Scientist: Which surface of the target does the binder cover?

Colleague: A mostly helical face of a Flavobacterium DUF4296 domain-containing protein, where hydrophobic side chains lie among charged ones. Every structure and binding outcome here is computed rather than measured.

Scientist: The target's sequence is: MKKIFAFVVLFFAFTMNSFAQQEEVREEIALLAKSDAKEITEYLELGDTELSDFYRLFYYKHDELSKSTNEERKAVISKSVKASIEASITPDKLKKLNTNPKLFKKLTH

The starting antibody Fv is: VH: QVQLLQSGAELVRPGASVTLSCKASGYNFEFYTIHWVKQTPVRGLDWIGAFFPLFDVTASNQKVKGRAILTADKSSSTAYMELRSLTSEDSAVYYCTRETEPRQLTVWGTGTTVTVSS VL: DVLMTQTPLSLPVSLGGQASISCRSSQSVYHKYKGNQLEWYLQKPGQSPKLLIYKASNRYSGVPDRFSGSGSGTDFTLKISRVETEDLGVYYCFQNLHKPLTFGGGTKLEIK

Structure prediction before any mutation:
């Protein structure tokens, strides 16, 4: 009885630790996405609507990259993010972003 | 366990304002967007807007622009919606709901009934 | 605003029968990379809404497989096989691609 009860307690403690690790990973992804979204919106002088939309795009980027196991998948993700950025801003903002290829590469990778 | 506890029923007069509260527990409030949704028998569910604590930004339905003010107090993990210039059209149940990434409304409060009566 | 039109408004069904609810949007809710940004919610009597289906066809955790979603772009369907008393309530479709976010008008599922 005491040994079985102790085993059950250890099993639940293990599963609770796994849930804590998953939440920690989600929060890390959110902070990375926040950083990217703030960078592009501040650089391009965009508003709160764009900030929120770009956060969702960069959350998708970092989440998918964290789950990707090969470089071909990562390249597909980067191309899709780049296409989404280009479709989300005006031509003059895109021209400005292209003058900073280091930032543009950082945002897409 | 994730919970959203909403404030109690409100009876208010036309032209007045009301502030509804939504206290979150069981998660890190800063990382999740809170949405507000209105419900009436005639129109069903109507999205009012959202507040994202991570950026302190809001988005609102244009239909309530300037009348619905969405805020939060991070130290108490509480979201607020102030509705101004109330009319009988504002009589409804108001829900707060937490989004999970991607945008899925997975946690809902119990709702606050607002009755606007002359 | 994207108008979400649900039919029927009221759906009486026999226990163990099948229900089918249509949702049509005035604009496409399909995103090239995110897929169909359409969800289904159930509000049981006296309860808050609960998520059933996301991305048009994916069941949320804990949702029985007798619930299935289908469709793309502007035309979507929720099907419920072997309807049980626990399925009673109002079903709402919801689009989360275009601002403002919009719900359908609801479909009340009732037992005959």
């Amino acid at each position: 009885m005491k040994k079985i009860f102790a085993f059950v307690v250890l099993f639940f403690a293990f599963t609770m630790n796994s849930f804590a690790q998953q939440e920690e990973v989600r929060e890390e992804i959110a902070l990375l996405a926040k950083s990217d979204a703030k960078e592009i919106t501040e650089y391009l002088e965009l508003g709160d609507t764009e900030l929120s939309d770009f956060y969702r795009l960069f959350y998708y980027k970092h989440d998918e990259l964290s789950k990707s196991t090969n470089e071909e998948r990562k390249a597909v993700i980067s191309k899709s993010v780049k296409a989404s950025i280009e479709a989300s801003i005006t031509p003059d903002k895109l021209k400005k972003l292209n003058t900073n290829p280091k930032l543009f590469k950082k945002l897409t990778h | 366990q994730v919970q959203l506890l909403q404030s109690g029923a409100e009876l208010v007069r036309p032209g007045a304002s009301v502030t509804l509260s939504c206290k979150a527990s069981g998660y890190n409030f800063e990382f999740y967007t809170i949405h507000w949704v209105k419900q009436t028998p005639v129109r069903g569910l109507d999205w009012i807007g959202a507040f994202f604590p991570l950026f302190d930004v809001t988005a609102s339905n244009q239909k309530v622009k300037g009348r619905a003010i969405l805020t939060a107090d991070k130290s108490s993990s509480t979201a607020y919606m102030e509705l101004r210039s109330l009319t009988s059209e504002d009589s409804a149940v108001y829900y707060c709901t937490r989004e999970t990434e991607p945008r899925q409304l997975t946690v809902w409060g119990t709702g606050t009934t607002v009755t606007v009566s002359s | 605003d994207v108008l979400m039109t649900q039919t029927p408004l009221s759906l009486p069904v026999s226990l163990g029968g099948q229900a089918s609810i249509s949702c049509r949007s005035s604009q496409s809710v399909y995103h090239k990379y995110k897929g169909n940004q359409l969800e289904w919610y159930l509000q049981k009597p006296g309860q808050s809404p609960k998520l059933l289906i996301y991305k048009a066809s994916n069941r949320y955790s804990g949702v029985p497989d007798r619930f299935s979603g289908s469709g793309s772009g502007t035309d979507f369907t929720l099907k419920i096989s072997r309807v049980e008393t626990e399925d009673l309530g109002v079903y709402y479709c919801f689009q989360n691609l275009h601002k403002p976010l919009t719900f359908g008008g609801g479909t009340k599922l009732e037992i005959k």

Colleague: Numbering runs sequentially along each chain. Binder residues carry HC or LC, for heavy or light chain; all others are the target's.

Scientist: Is binding lower or higher after HC E101D, in CDR-H3?

Colleague: Lower, by prediction. HC Glu101 rests against Tyr59, whereas the mutant cannot be placed reliably. Aspartate may be too short to reach.

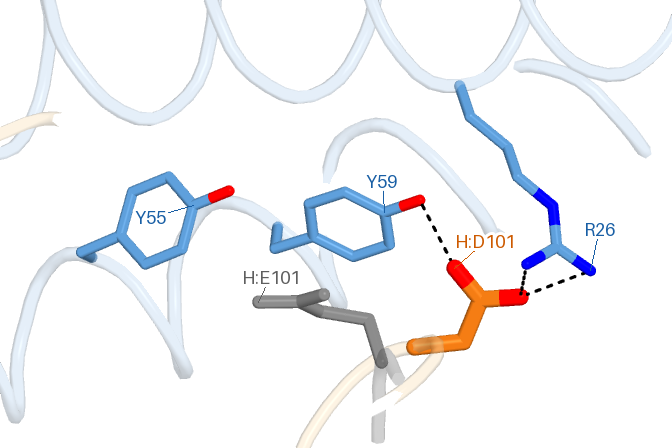
HC E101D, with the old side chain gray, the new one orange, and target Arg26, Tyr55 and Tyr59 blue. In every panel, a dashed line is a polar contact in that particular model; the text counts only contacts that most of the models share.

Scientist: Is the effect of HC F55R with HC V57L positive, negative or null?

Colleague: Negative for predicted affinity. In CDR-H2, HC Phe55 lies against Lys34, Lys38, Leu51 and Tyr55, and HC Val57 against Asp48. The mutant's pose is uncertain; arginine near two lysines could be repelled, but neither edit is isolated.

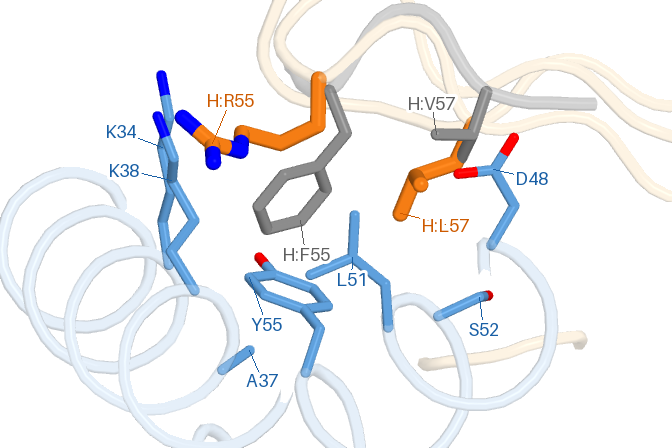
HC F55R and V57L overlaid on the earlier pose, near target Lys34, Lys38 and Asp48.

Scientist: Is HC E101M a weaker or stronger partner?

Colleague: Far stronger, the prediction says, and it becomes the incumbent. Methionine keeps Tyr59 and adds Arg56, its flexible, nonpolar chain presumably suiting the ring and arginine's aliphatic stem. The pose shifts, and HC Tyr32 trades its hydrogen bond with Glu23 for bonds to Glu24 and the Val25 backbone.

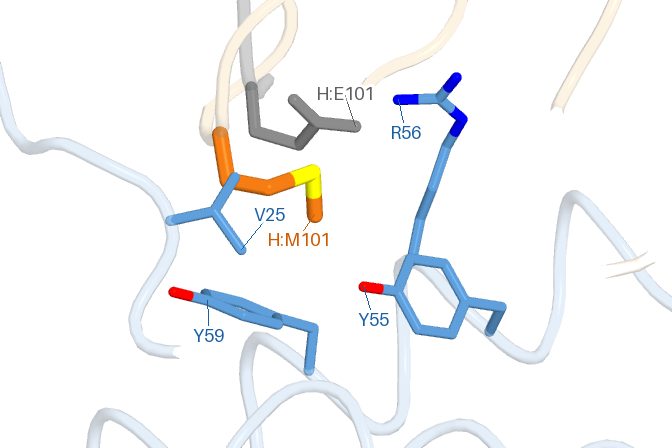
HC E101M with target Val25, Tyr55, Arg56 and Tyr59.

Scientist: Does HC F31L make a better binder than the incumbent?

Colleague: No, a far poorer one is predicted. HC Phe31, in CDR-H1, nestles among Val25, Glu27, Ala30 and Leu31. Leucine yields no dependable pose, perhaps because it cannot cover that patch.

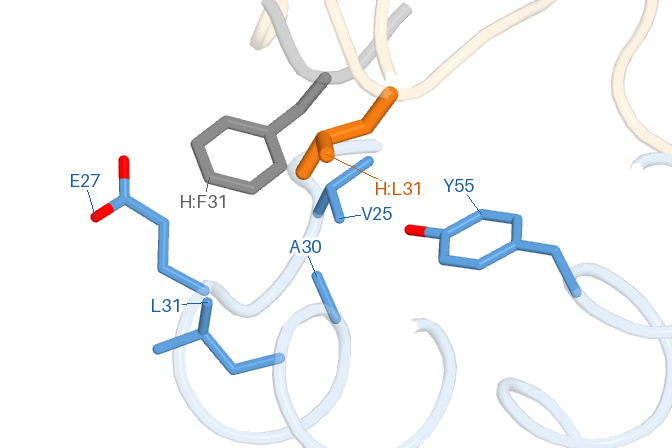
HC F31L with target Val25, Glu27, Ala30 and Leu31.

Scientist: Would HC F55V with HC T106H be a step backward?

Colleague: Yes, predicted binding worsens sharply. HC Phe55 touches Lys34, Leu51 and Tyr55, while HC Thr106 has no stable partner. Losing the ring is a plausible cause, but the edits come together and the mutant's placement is unresolved.

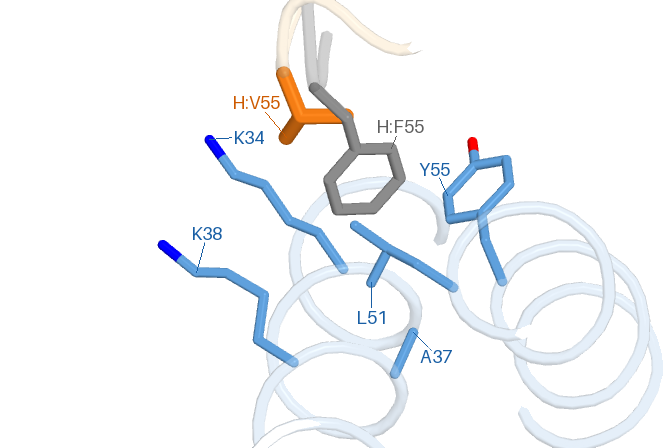
HC F55V overlaid on the earlier pose, near target Lys34, Leu51 and Tyr55.

Scientist: Is binding lower or higher after HC P102S?

Colleague: Higher, as modelled, so the edit stays. Proline makes no lasting contact, but serine hydrogen-bonds to the Gln22 backbone through both side chain and backbone. In the shifted pose, HC Met101 also pairs backbones with Glu23. Replacing proline frees an amide hydrogen and may relax the loop.

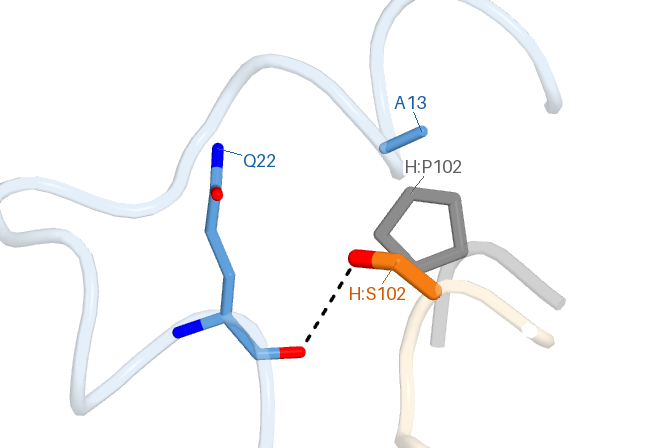
HC P102S near target Ala13 and Gln22, with the old binder overlaid on the new pose.

Scientist: What is the effect of HC T33Q with HC V57I?

Colleague: Positive for computed affinity, and both carry forward. HC Gln33 hydrogen-bonds to Ser52, where threonine has no steady contact, and HC Ile57 adds Leu51 to Asp48. The pose moves too, bringing HC Met101 against Tyr55, so credit cannot be divided.

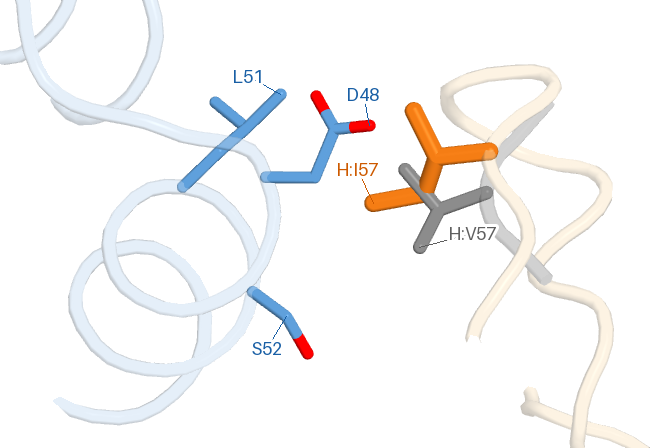
HC V57I with target Asp48, Leu51 and Ser52.

Scientist: Is the reversion HC M101E a weaker or stronger partner?

Colleague: Much weaker, by prediction. Methionine contacts Val25, Tyr55, Arg56 and Tyr59; glutamate keeps only Tyr59, and HC Tyr32 loses both hydrogen bonds. Despite the nearby arginine, this spot seems to prefer nonpolar packing to an acid.

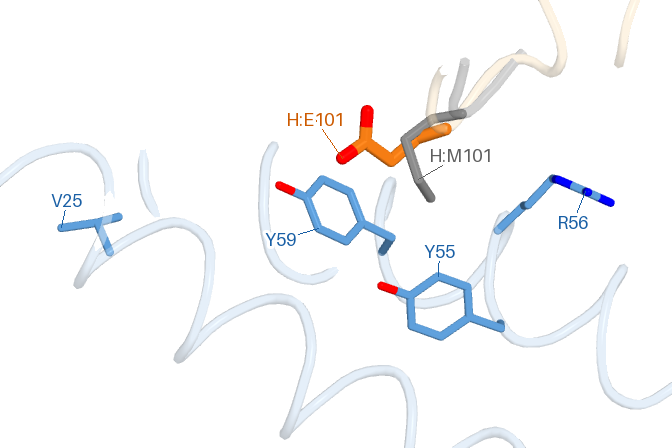
HC M101E with target Val25, Tyr55, Arg56 and Tyr59.

Scientist: Does LC Y33F beat the incumbent?

Colleague: No, they are predicted to be on par, so tyrosine stays. This CDR-L1 ring exchanges Ala87 for Ala83 and Ser84, and its hydroxyl appears dispensable.

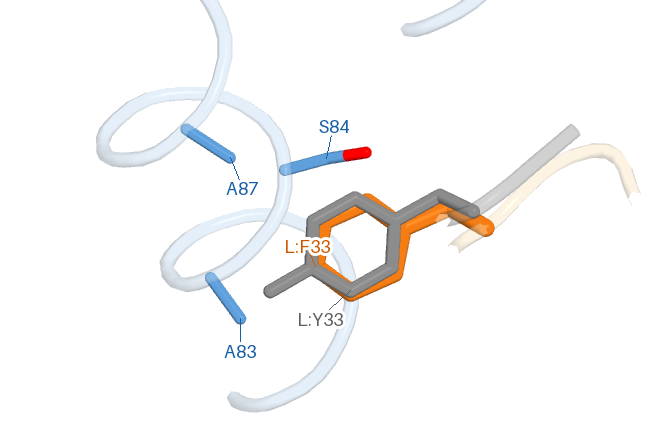
LC Y33F with target Ala83, Ser84 and Ala87.

Scientist: Would HC F55V with HC R98Y set the binder back?

Colleague: Yes, modelled binding falls steeply. Valine keeps Lys34 and Tyr55 but loses Lys38 and Leu51, while tyrosine forfeits HC Arg98's salt bridge to Glu24. The pose shifts, and either loss could be responsible.

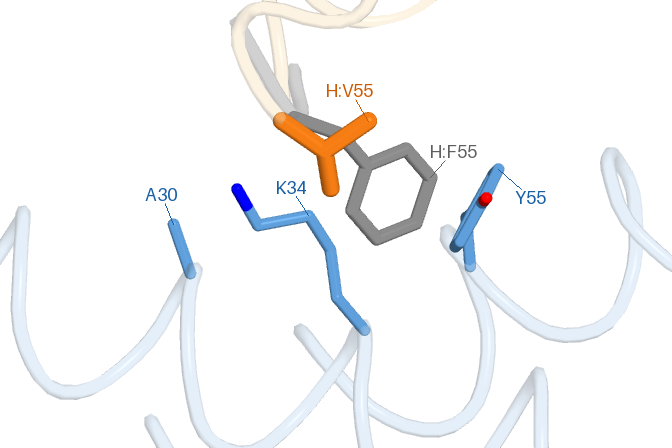
HC F55V near target Lys34 and Tyr55, with the old binder overlaid on the new pose.

Scientist: Is binding lower or higher after HC F31N with HC Y32F?

Colleague: Far lower, as computed. Asparagine hydrogen-bonds to Glu27 but gives up Ala30 and Leu31. Phenylalanine lacks the hydroxyl for bonding to Glu24 and Val25, and the HC Arg98 salt bridge goes too. One new bond apparently cannot repay all that.

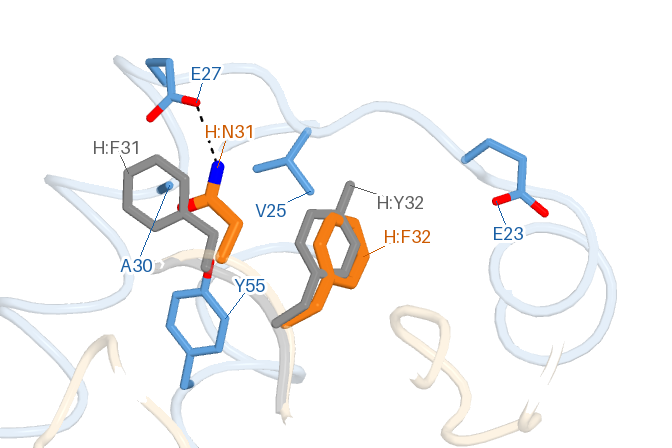
HC F31N and Y32F near target Val25, Glu27 and Ala30, with the old binder overlaid on the new pose.

Scientist: Is the effect of HC Y32F with HC F52M positive, negative or null?

Colleague: Negative, in the prediction. Methionine preserves HC Phe52's contact with Tyr55, but HC Tyr32's hydrogen bonds and the HC Arg98 salt bridge vanish again. That suggests the hydroxyl matters, without isolating it.

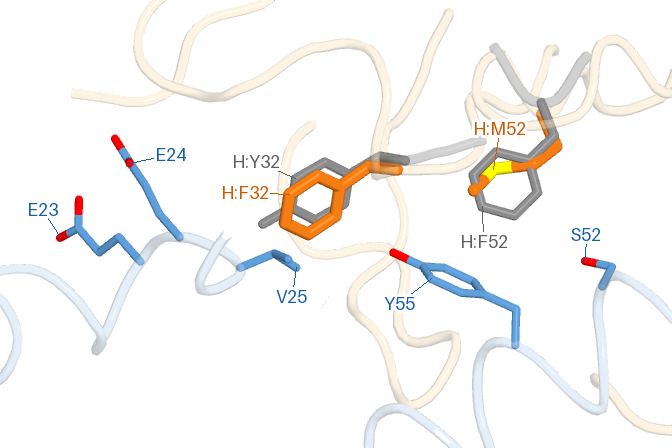
HC Y32F and F52M with target Glu24, Val25 and Tyr55.

Scientist: Does HC N28M with HC R98G give a weaker or stronger partner?

Colleague: A far weaker one is expected. Methionine settles against Glu27, which asparagine only grazes, but glycine abandons the Glu24 salt bridge. The pose shifts and HC Tyr32 loses its bonds, hinting that it and HC Arg98 support each other.

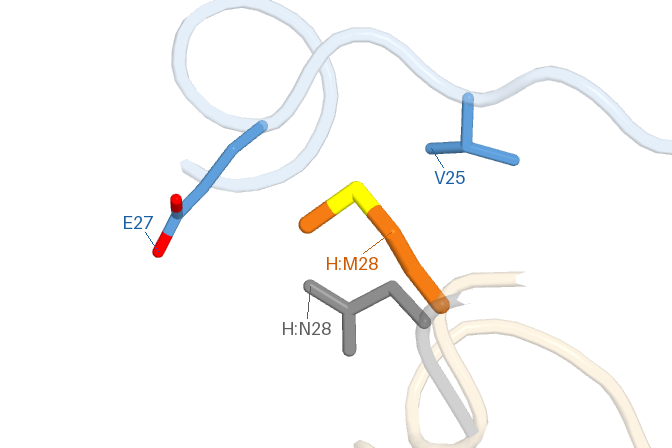
HC N28M with target Val25 and Glu27.

Scientist: Is the mutant with HC N28L and HC R103K better than the incumbent?

Colleague: Yes, it is predicted to bind better and takes over. Leucine makes fuller contact with Glu27, while lysine, like arginine, sits against the like-charged Arg56. HC Phe31 gains a backbone hydrogen bond to Tyr55, but HC Gln33 loses Ser52 and HC Ile57 loses Leu51. These mixed changes don't clearly explain the gain.

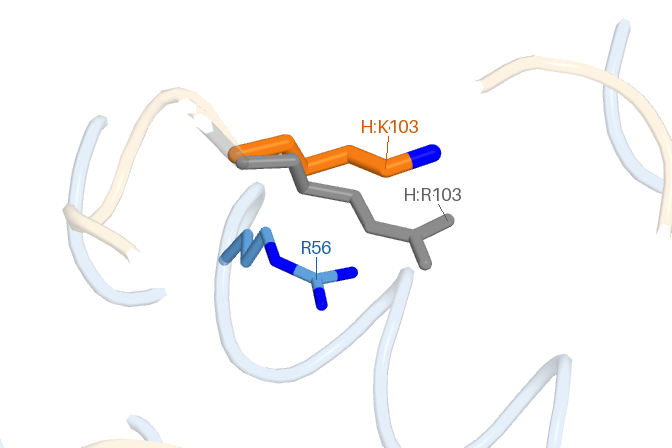
HC R103K near target Arg56, with the old binder overlaid on the new pose.

Scientist: Would HC Y32E with LC Y54F be a step backward?

Colleague: Yes, predicted binding worsens. Glutamate still touches Val25 but loses both hydrogen bonds, possibly repelled by Glu24, and the HC Arg98 salt bridge breaks as the pose moves. The LC framework edit removes only glancing contacts with Asn17 and Gln21, though it may contribute.

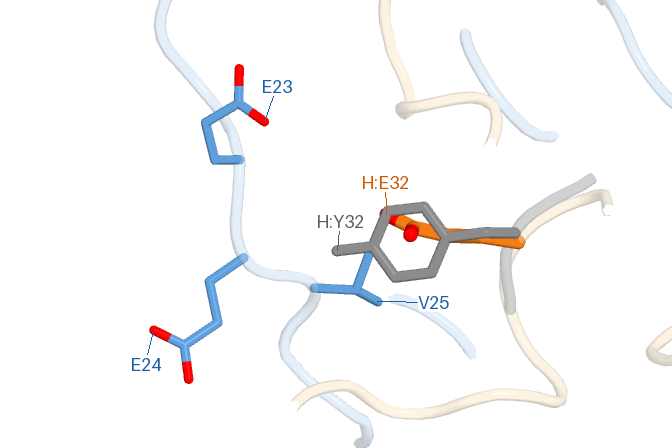
HC Y32E with target Glu23, Glu24 and Val25.

Scientist: Is binding lower or higher after HC I57Q?

Colleague: Lower, as modelled. Glutamine stays against Asp48 and even hydrogen-bonds to its backbone, but the pose shifts and HC Phe55 loses Lys38. A compact, branched side chain may seat this loop better.

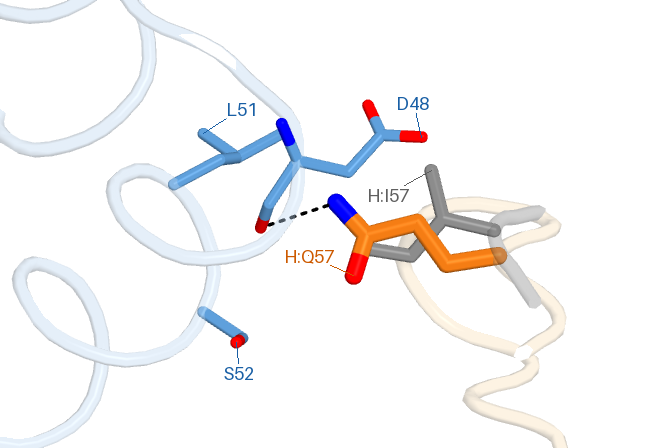
HC I57Q with target Asp48, Leu51 and Ser52.

Scientist: What is the effect of HC I57Q with HC E99Q?

Colleague: Strongly negative for predicted affinity, with no trustworthy pose. In the incumbent, HC Ile57 meets Asp48 and HC Glu99 forms a salt bridge with Arg56. Since HC I57Q alone costs less, neutralizing that charge probably adds damage.

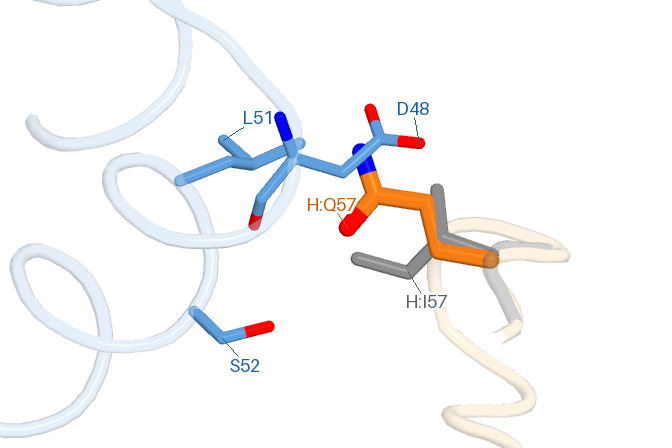
HC I57Q overlaid on the earlier pose, near target Asp48, Leu51 and Ser52.

Scientist: Is LC Y60Q a weaker or stronger partner?

Colleague: Apparently neither, by prediction, so the incumbent stands. This CDR-L2 tyrosine leans on Gln21 and glutamine does not, suggesting that the contact is worth little.

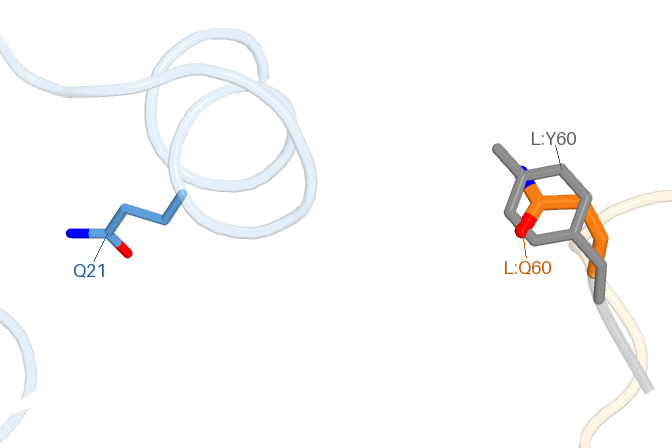
LC Y60Q with target Gln21.

Scientist: Which design is best overall?

Colleague: The one carrying HC N28L, T33Q, V57I, E101M, P102S and R103K, with LC unchanged. It is predicted to bind far better than the start, through a confidently modelled interface. Its sequence is: VH: QVQLLQSGAELVRPGASVTLSCKASGYLFEFYQIHWVKQTPVRGLDWIGAFFPLFDITASNQKVKGRAILTADKSSSTAYMELRSLTSEDSAVYYCTRETMSKQLTVWGTGTTVTVSS VL: DVLMTQTPLSLPVSLGGQASISCRSSQSVYHKYKGNQLEWYLQKPGQSPKLLIYKASNRYSGVPDRFSGSGSGTDFTLKISRVETEDLGVYYCFQNLHKPLTFGGGTKLEIK

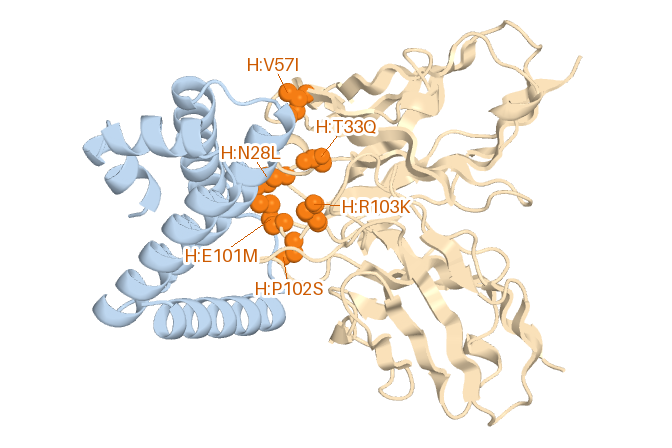
The final complex, with the target pale blue, the binder pale orange, and side chains differing from the start as orange spheres.

Scientist: So what does this target want from a binder?

Colleague: The predictions favor nonpolar packing by the heavy chain: phenylalanine at HC 31 over Ala30 and Leu31, methionine at HC 101 beside Arg56 and Tyr59, and isoleucine at HC 57. Paired edits also point to phenylalanine at HC 55, against Leu51 and Tyr55.

Around that core, they appear to favor matched polar partners: HC Tyr32 and HC Arg98 holding Glu24, and HC Glu99 facing Arg56. Serine is preferred to proline at HC 102, although its bonds to Gln22 do not persist in the final model. LC 33 and LC 60 tolerate the edits tried.

They argue against acids at HC 101, shrinking those two phenylalanines, disturbing the Glu24 network, and trading packing for a lone hydrogen bond.